Client: The target is the Tetracyclin repressor SCO1712-like C-terminal domain-containing protein from Bradyrhizobium.

Target sequence: MVEATQADPIVQKIDEEDVAYLAGLVGDALQRIAPKVPIATLTSFSQLTMVLIAAAVRHAITLPPPEGRRSLALFKQILPRDLSAVEQLAGTRARR

Starting minibinder: SDSDIIELLIEELMKIVDVLFDYWQKRLRPGDEDPEEIEDEIREWRKKFKELFEIIAKKIKEKN

Backbone model:
């Protein structure tokens, strides 16, 4: 039930802390994979990635279980394409 | 390019999606769960994530 998640400040706080923690881990991994991408760009990309993951999961749990699983399956097809493009971000940063 | 390493990261992130889904499902339908048991499960989940990313980091070093 979406109301229980949104109305519980403790659950919302845990969610935010988990997203920040995981974004840190993702950023560390991406820096090793794509060292030519500026660190500020990788940091933003990692934070956005984890925000999208959390949002996709939160959306899926608001649906009946079969629909929720289908929604996550679609997200799992989308996420790899975005991540595979991470090395292309080396040329997309704003220079100065 | 190092697409094998990126594919490994993708697979681990998909495991993270499944773990998050299971976690939030329990928070929406707590049912039988004791709050202390929920905290223990969160602790185990975070430990598993840290281990998964350390495996990825090790494989990246071995690749190059």
């Amino acid at each position: 039930m979406v109301e229980a998640t949104q109305a519980d400040p403790i659950v919302q706080k845990i969610d935010e802390e988990d997203v920040a923690y995981l974004a840190g881990l993702v950023g560390d991994a991406l820096q090793r994979i794509a060292p030519k991408v500026p660190i500020a760009t990788l940091t933003s990309f990692s934070q956005l990635t984890m925000v999208l993951i959390a949002a996709a999961v939160r959306h899926a749990i608001t649906l009946p279980p079969p629909e929720g699983r289908r929604s996550l399956a679609l997200f799992k097809q989308i996420l790899p394409r975005d991540l595979s493009a991470v090395e292309q971000l080396a040329g997309t940063r704003a220079r100065r | 390019s190092d697409s094998d390493i990126i594919e490994l990261l993708i697979e681990e992130l998909m495991k993270i999606v499944d773990v998050l889904f299971d976690y939030w499902q329990k928070r929406l339908r707590p049912g039988d769960e004791d709050p202390e048991e929920i905290e223990d499960e969160i602790r185990e989940w975070r430990k598993k994530f840290k281990e998964l990313f350390e495996i990825i980091a090790k494989k990246i070093k071995e690749k190059n």

Consultant: Every structure and binding outcome discussed here is a computational prediction, not a measurement.

Client: The first variant changes the binder's G to P at position 31, in the loop, and I to S at position 42, in helix 2. Neither original residue steadily contacts the target. What is the verdict: tighter, looser or the same?

Consultant: Tighter, as predicted by the modelling, so both changes carry forward. S42 hydrogen bonds to target D18, while P31 makes no steady contact. Serine plausibly suits that acidic neighbor and proline may stiffen the loop, but their effects cannot be separated.

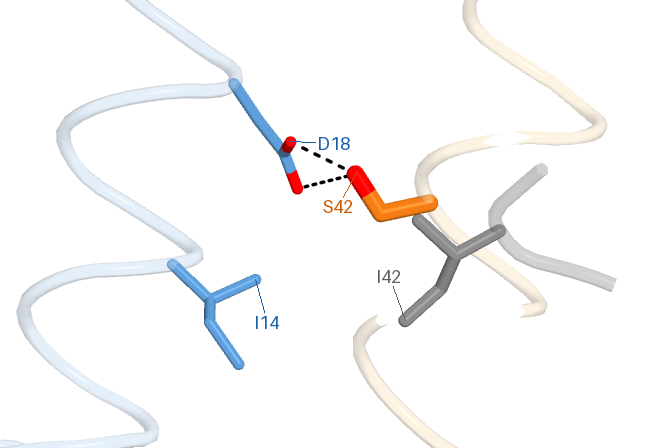
I to S at position 42, with the old side chain gray, the new one orange, and target I14 and D18 blue. Each close-up shows one of several predicted models, with close polar atoms joined by dashes; only those that persist from model to model count as bonds in the text.

Client: In that design, binder V17 on helix 1 touches target I53, L72, F75 and K76, and binder F53 on helix 2 touches target L25, V26 and A29. Could V to W at position 17 with F to A at position 53 give a tighter hold?

Consultant: No, the predicted hold is far looser, and the binder cannot be placed reliably. Tryptophan may overcrowd one hydrophobic patch while alanine leaves another uncovered, and either could be responsible.

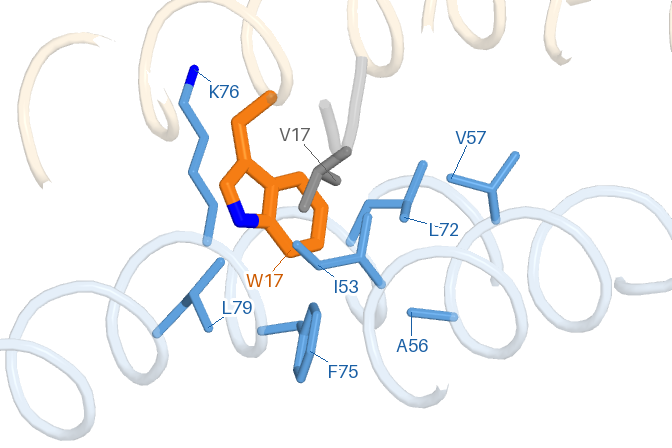
V to W at position 17, among target I53, L72, F75 and K76.

Client: Binder L20, on helix 1, rests against target L22 and V57. Is L to Y at position 20 predicted to strengthen or weaken binding?

Consultant: Predicted to weaken it. Y20 keeps target V57 but trades L22 for I53, the binder shifts, and its R27 loses a salt bridge to target D15. The rigid ring probably fits poorly in leucine's space.

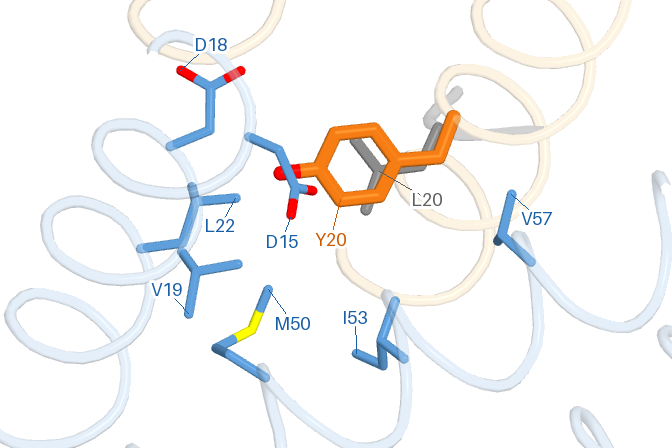
L to Y at position 20, near target L22, I53 and V57.

Client: On helix 1, M14 contacts target K76, L79 and P80, and binder F21 contacts target A60, I61 and L72. Your verdict on M to W at position 14 with F to I at position 21?

Consultant: Far looser in the prediction, with no dependable bound arrangement. Tryptophan may be too large, or isoleucine's branch near the backbone may fit badly, but neither change is tested alone.

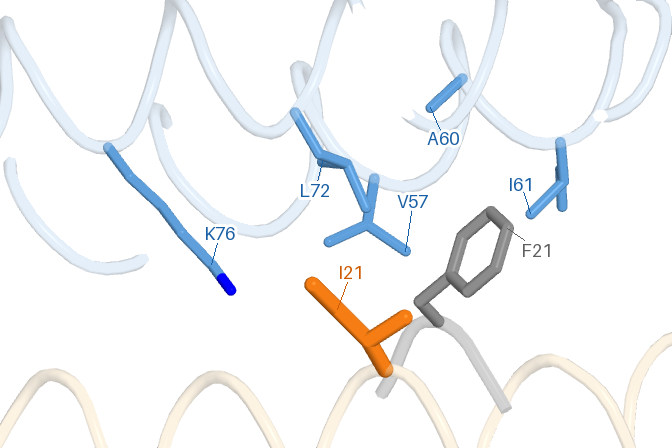
F to I at position 21, overlaid on the earlier design's pose beside target A60, I61 and L72.

Client: Could F to M at position 21, alone against that same patch, tighten the hold?

Consultant: No, the predicted hold stays similar, so phenylalanine remains. M21 keeps target A60, I61 and L72 and adds V57, suggesting that this hydrophobic patch does not require an aromatic ring.

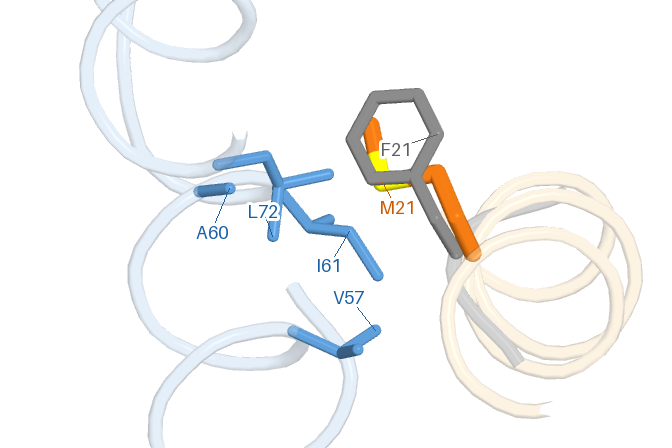
F to M at position 21, with target V57, A60, I61 and L72.

Client: Binder S3, early in helix 1, only grazes target E87. Does S to N at position 3 strengthen or weaken predicted binding?

Consultant: Neither; predicted binding stays about the same, and serine stays. N3 has no lasting contact, so this polar exchange at the edge seems to matter little.

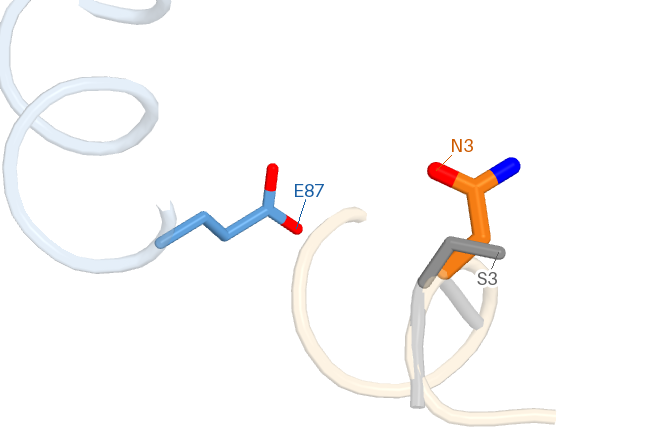
S to N at position 3, near target E87.

Client: Binder L13, on helix 1, lies against target L79 and L83. Is L to W at position 13 tighter, looser or the same?

Consultant: Looser, by prediction. W13 keeps both partners and reaches target V26, but binder I16 loses target L22. The bulky ring may disturb neighboring packing more than its extra reach helps.

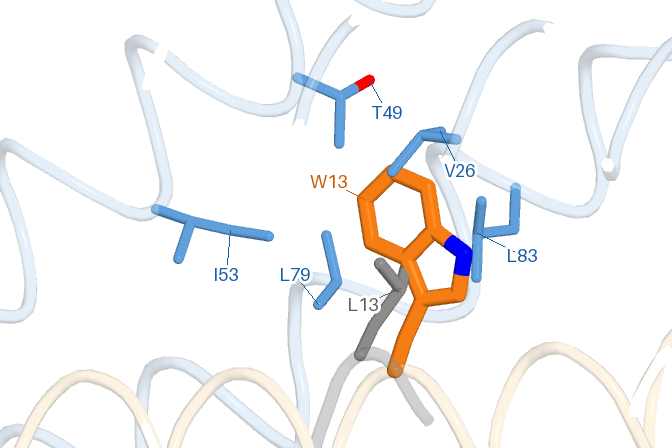
L to W at position 13, among target V26, L79 and L83.

Client: Binder R27, late in helix 1, forms that salt bridge with target D15. Could R to G at position 27 give a tighter hold?

Consultant: No, a looser one is predicted. G27 has no steady contact. Losing the charge pair is the likely cost, and glycine may also destabilize the helix.

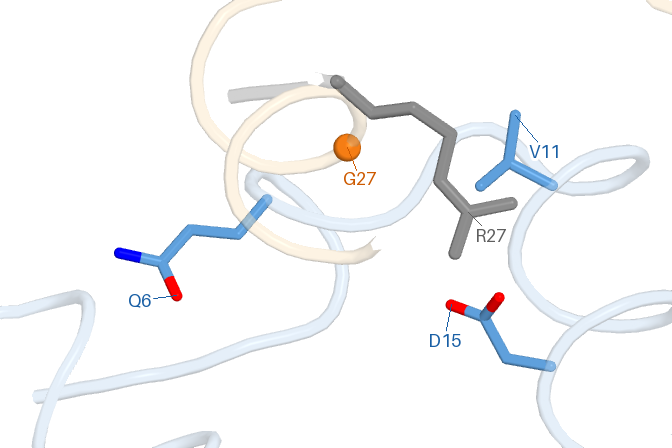
R to G at position 27, with target Q6, V11 and D15.

Client: Back to the leucine touching target L22 and V57. Is L to K at position 20 expected to strengthen or weaken binding?

Consultant: Expected to weaken it. K20 forms salt bridges with target D15 and D18 and keeps V57, but loses L22, while binder W24 loses target V19 and R58. The new charge pairs apparently cannot repay the disruption of a hydrophobic site.

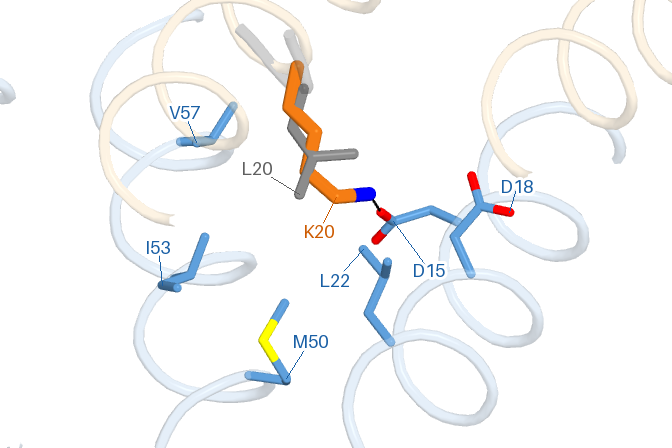
L to K at position 20, among target D15, D18, L22 and V57.

Client: The binder's own D18, on helix 1, forms a salt bridge with target K76, and its I60, on helix 2, touches target R32. How do you call D to N at position 18 with I to L at position 60?

Consultant: About the same predicted binding, so neither is kept. N18 hydrogen bonds to target K76, and L60 touches target R32 and I33. Each seems to preserve enough of the original chemistry.

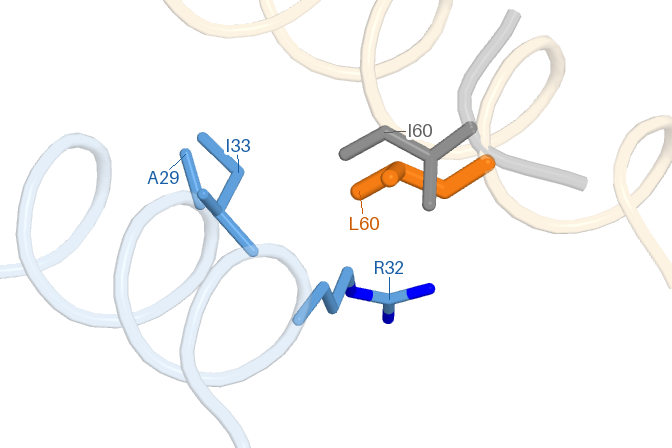
I to L at position 60, beside target A29, R32 and I33.

Client: Could L to M at position 20, facing target L22 and V57, with E to Y at position 33, a loop site without steady contact, tighten the hold?

Consultant: No, the computed hold stays similar, and neither carries forward. M20 contacts target A54 and V57, and Y33 reaches target V11 as binder I38 loses it. Flexible, nonpolar methionine appears tolerable here, though the changes could offset each other.

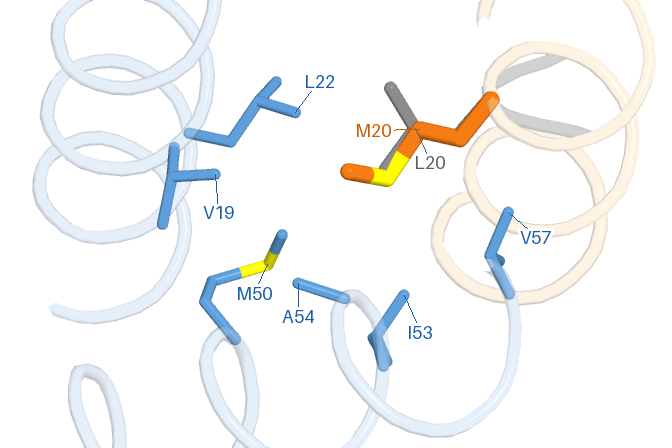
L to M at position 20, near target L22, A54 and V57.

Client: Binder I5, on helix 1, leans on target I33. Is I to F at position 5 predicted to strengthen or weaken binding?

Consultant: Predicted to strengthen it, making this the best design so far. F5 still meets target I33, and now binder I60 does too, while binder R46 gains contact with target D18. The broader ring may cover the nonpolar surface of I33 more fully.

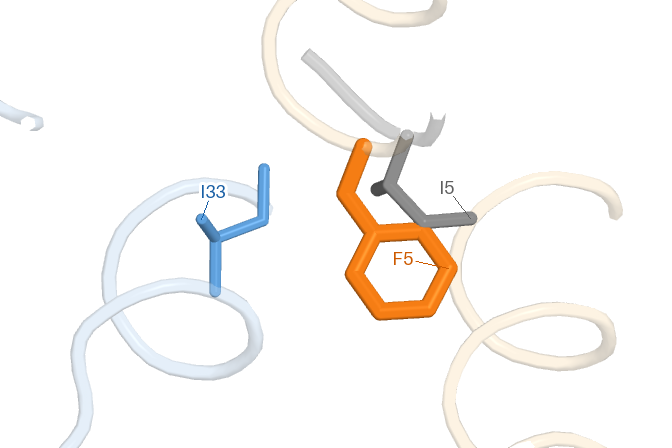
I to F at position 5, against target I33.

Client: Binder R27 now touches target V11 as well as pairing with D15, and binder F53 covers target L25, V26 and A29. Your verdict on R to I at position 27 with F to L at position 53?

Consultant: Looser is the prediction. I27 keeps target V11 but cannot form the salt bridge, and L53 moves to target Y21, L22 and L25. Binder W24 also loses a hydrogen bond to target D15. The missing charge, the missing ring or both could be responsible.

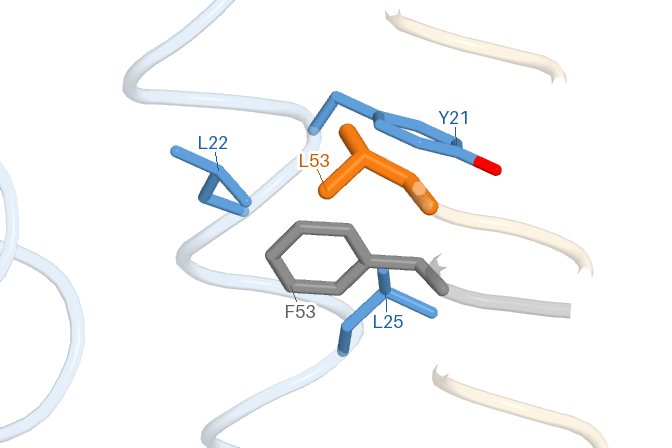
F to L at position 53, with the old binder overlaid on the new pose beside target Y21, L22 and L25.

Client: Binder Y23, on helix 1, just brushes target I14 and D18. Could Y to V at position 23 give a tighter hold?

Consultant: Yes, a tighter predicted hold, and the change is kept. V23 has no steady contact itself, but binder R27 gains a salt bridge to target D18, and binder I16 and K50 reach target M50 and L25, respectively. Removing a bulky, little-used ring may let its neighbors settle closer.

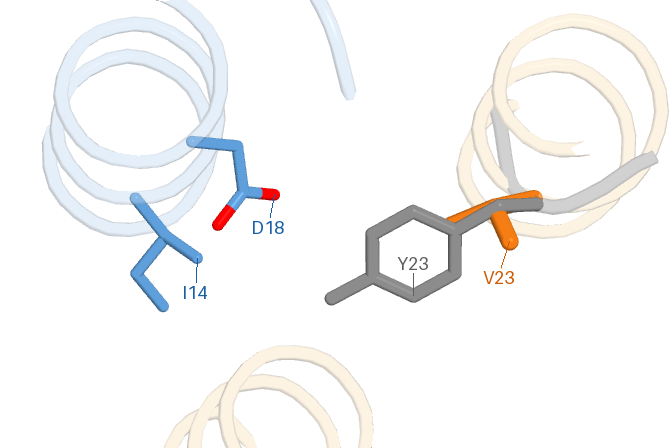
Y to V at position 23, near target I14 and D18.

Client: In this updated design, binder L20 still touches target L22 and V57. Does L to Y at position 20 strengthen or weaken predicted binding here?

Consultant: It is predicted to weaken it greatly. Y20 retains only target V57, and binder L9 and L13 lose target L83 and I53, respectively. Tyrosine again seems a poor fit, with effects spreading along the helix.

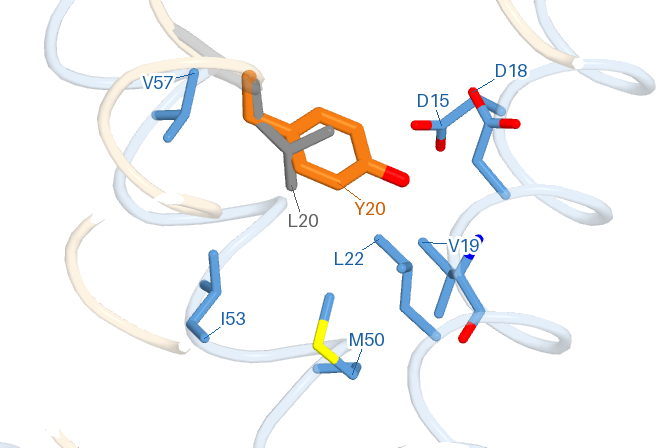
L to Y at position 20, among target L22, M50, I53 and V57.

Client: Binder F21 touches target A60, I61, R69 and L72. A turn along, binder W24 hydrogen bonds to target D15 and also touches V19, A54, V57 and R58. Is F to L at position 21 with W to F at position 24 tighter, looser or the same?

Consultant: Tighter in the prediction, so both join the best design so far. L21 contacts target V57, I61 and L72, while F24 contacts target D15, A54, V57 and R58 without the hydrogen bond. Binder Q25 also reaches target I61. The smaller pair may fit more snugly, though neither can be credited alone.

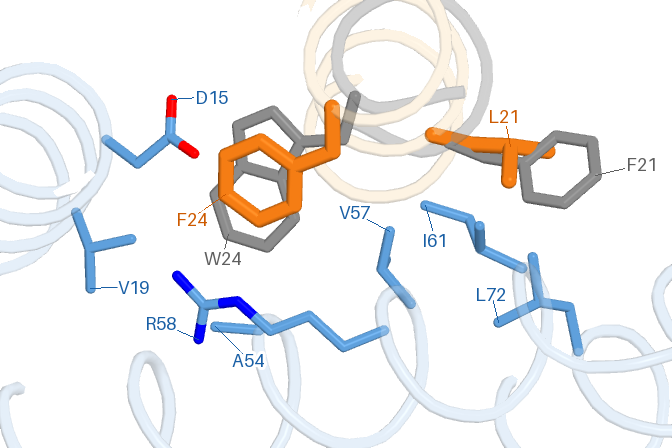
W to F at position 24 and F to L at position 21, with target D15, A54, V57, R58, I61 and L72.

Client: Binder I10, on helix 1, touches target P80 and L83, and binder K50, on helix 2, touches target L25. Could I to K at position 10 with K to E at position 50 tighten the hold?

Consultant: No, the modelled hold is looser. K10 keeps the same partners and E50 hydrogen bonds to target Y21 instead of touching L25, while binder I6 loses target L83. A charge on the nonpolar patch or the lost packing could explain it.

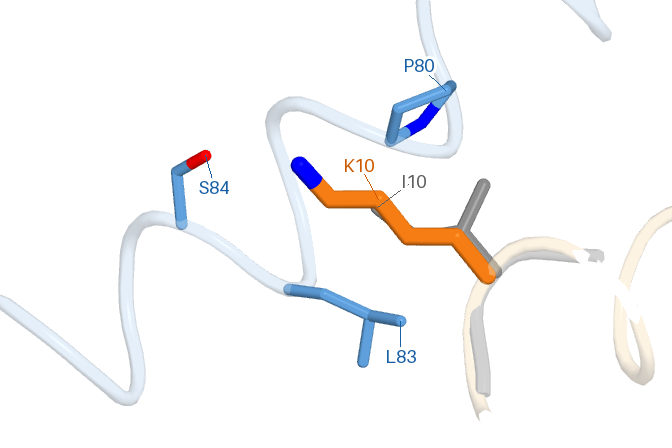
I to K at position 10, beside target P80, L83 and S84.

Client: Binder F24 sits against target D15, A54, V57 and R58. Is F to L at position 24 predicted to strengthen or weaken binding?

Consultant: Predicted to weaken it severely, leaving no trustworthy placement from which to read contacts. Since tryptophan and phenylalanine are both accommodated, this site probably needs a broad aromatic surface that leucine lacks.

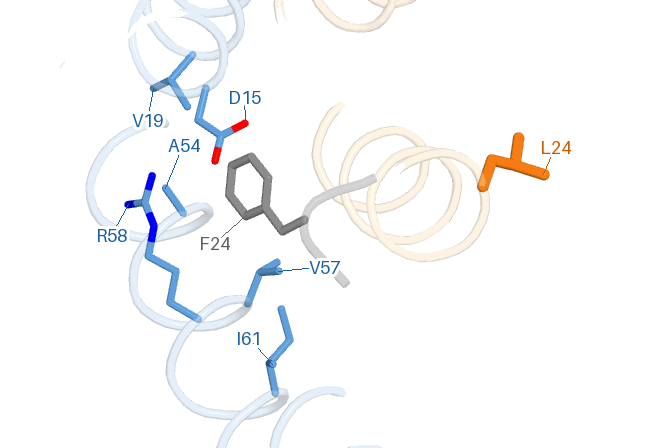
F to L at position 24, overlaid on the earlier design's pose among target D15, A54, V57 and R58.

Client: Which design is best overall?

Consultant: The one combining I to F at position 5, F to L at 21, Y to V at 23, W to F at 24, G to P at 31 and I to S at 42. Its predicted binding is far better than the starting design's, and its interface is modelled with confidence.

Final sequence: SDSDFIELLIEELMKIVDVLLDVFQKRLRPPDEDPEEIEDESREWRKKFKELFEIIAKKIKEKN

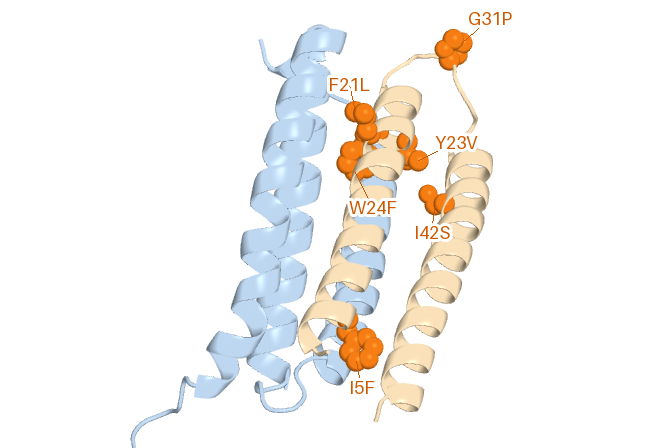
The whole final complex, with the target pale blue, the binder pale orange and the side chains that differ from the start as orange spheres.

Client: So what does this target want from a binder?

Consultant: The predictions favor a long hydrophobic face on helix 1, with each side chain sized to its site. That means phenylalanine at position 5 against target I33, and an aromatic ring at 24 against target A54, V57 and R58. Between them, moderate nonpolar side chains at 10, 13, 14, 17, 20 and 21 cover a target surface including L22, I53, V57, I61, L72, L79, P80 and L83. On helix 2, binder F53 covers target L25, V26 and A29. The evidence for positions 10, 14, 17 and 53 is less direct, since they change only in pairs.

Around that core, the favored design meets the target's acidic D15 and D18 with arginine at 27, supported at target D18 by serine at 42 and arginine at 46. An acidic or polar residue at binder position 18 faces target K76, and valine is preferred to tyrosine at 23.

The predictions argue against tryptophan at 13, tyrosine or lysine at 20, leucine at 24 and giving up the arginine at 27. They favor preserving the fit of the hydrophobic core over adding a contact or salt bridge that disturbs it.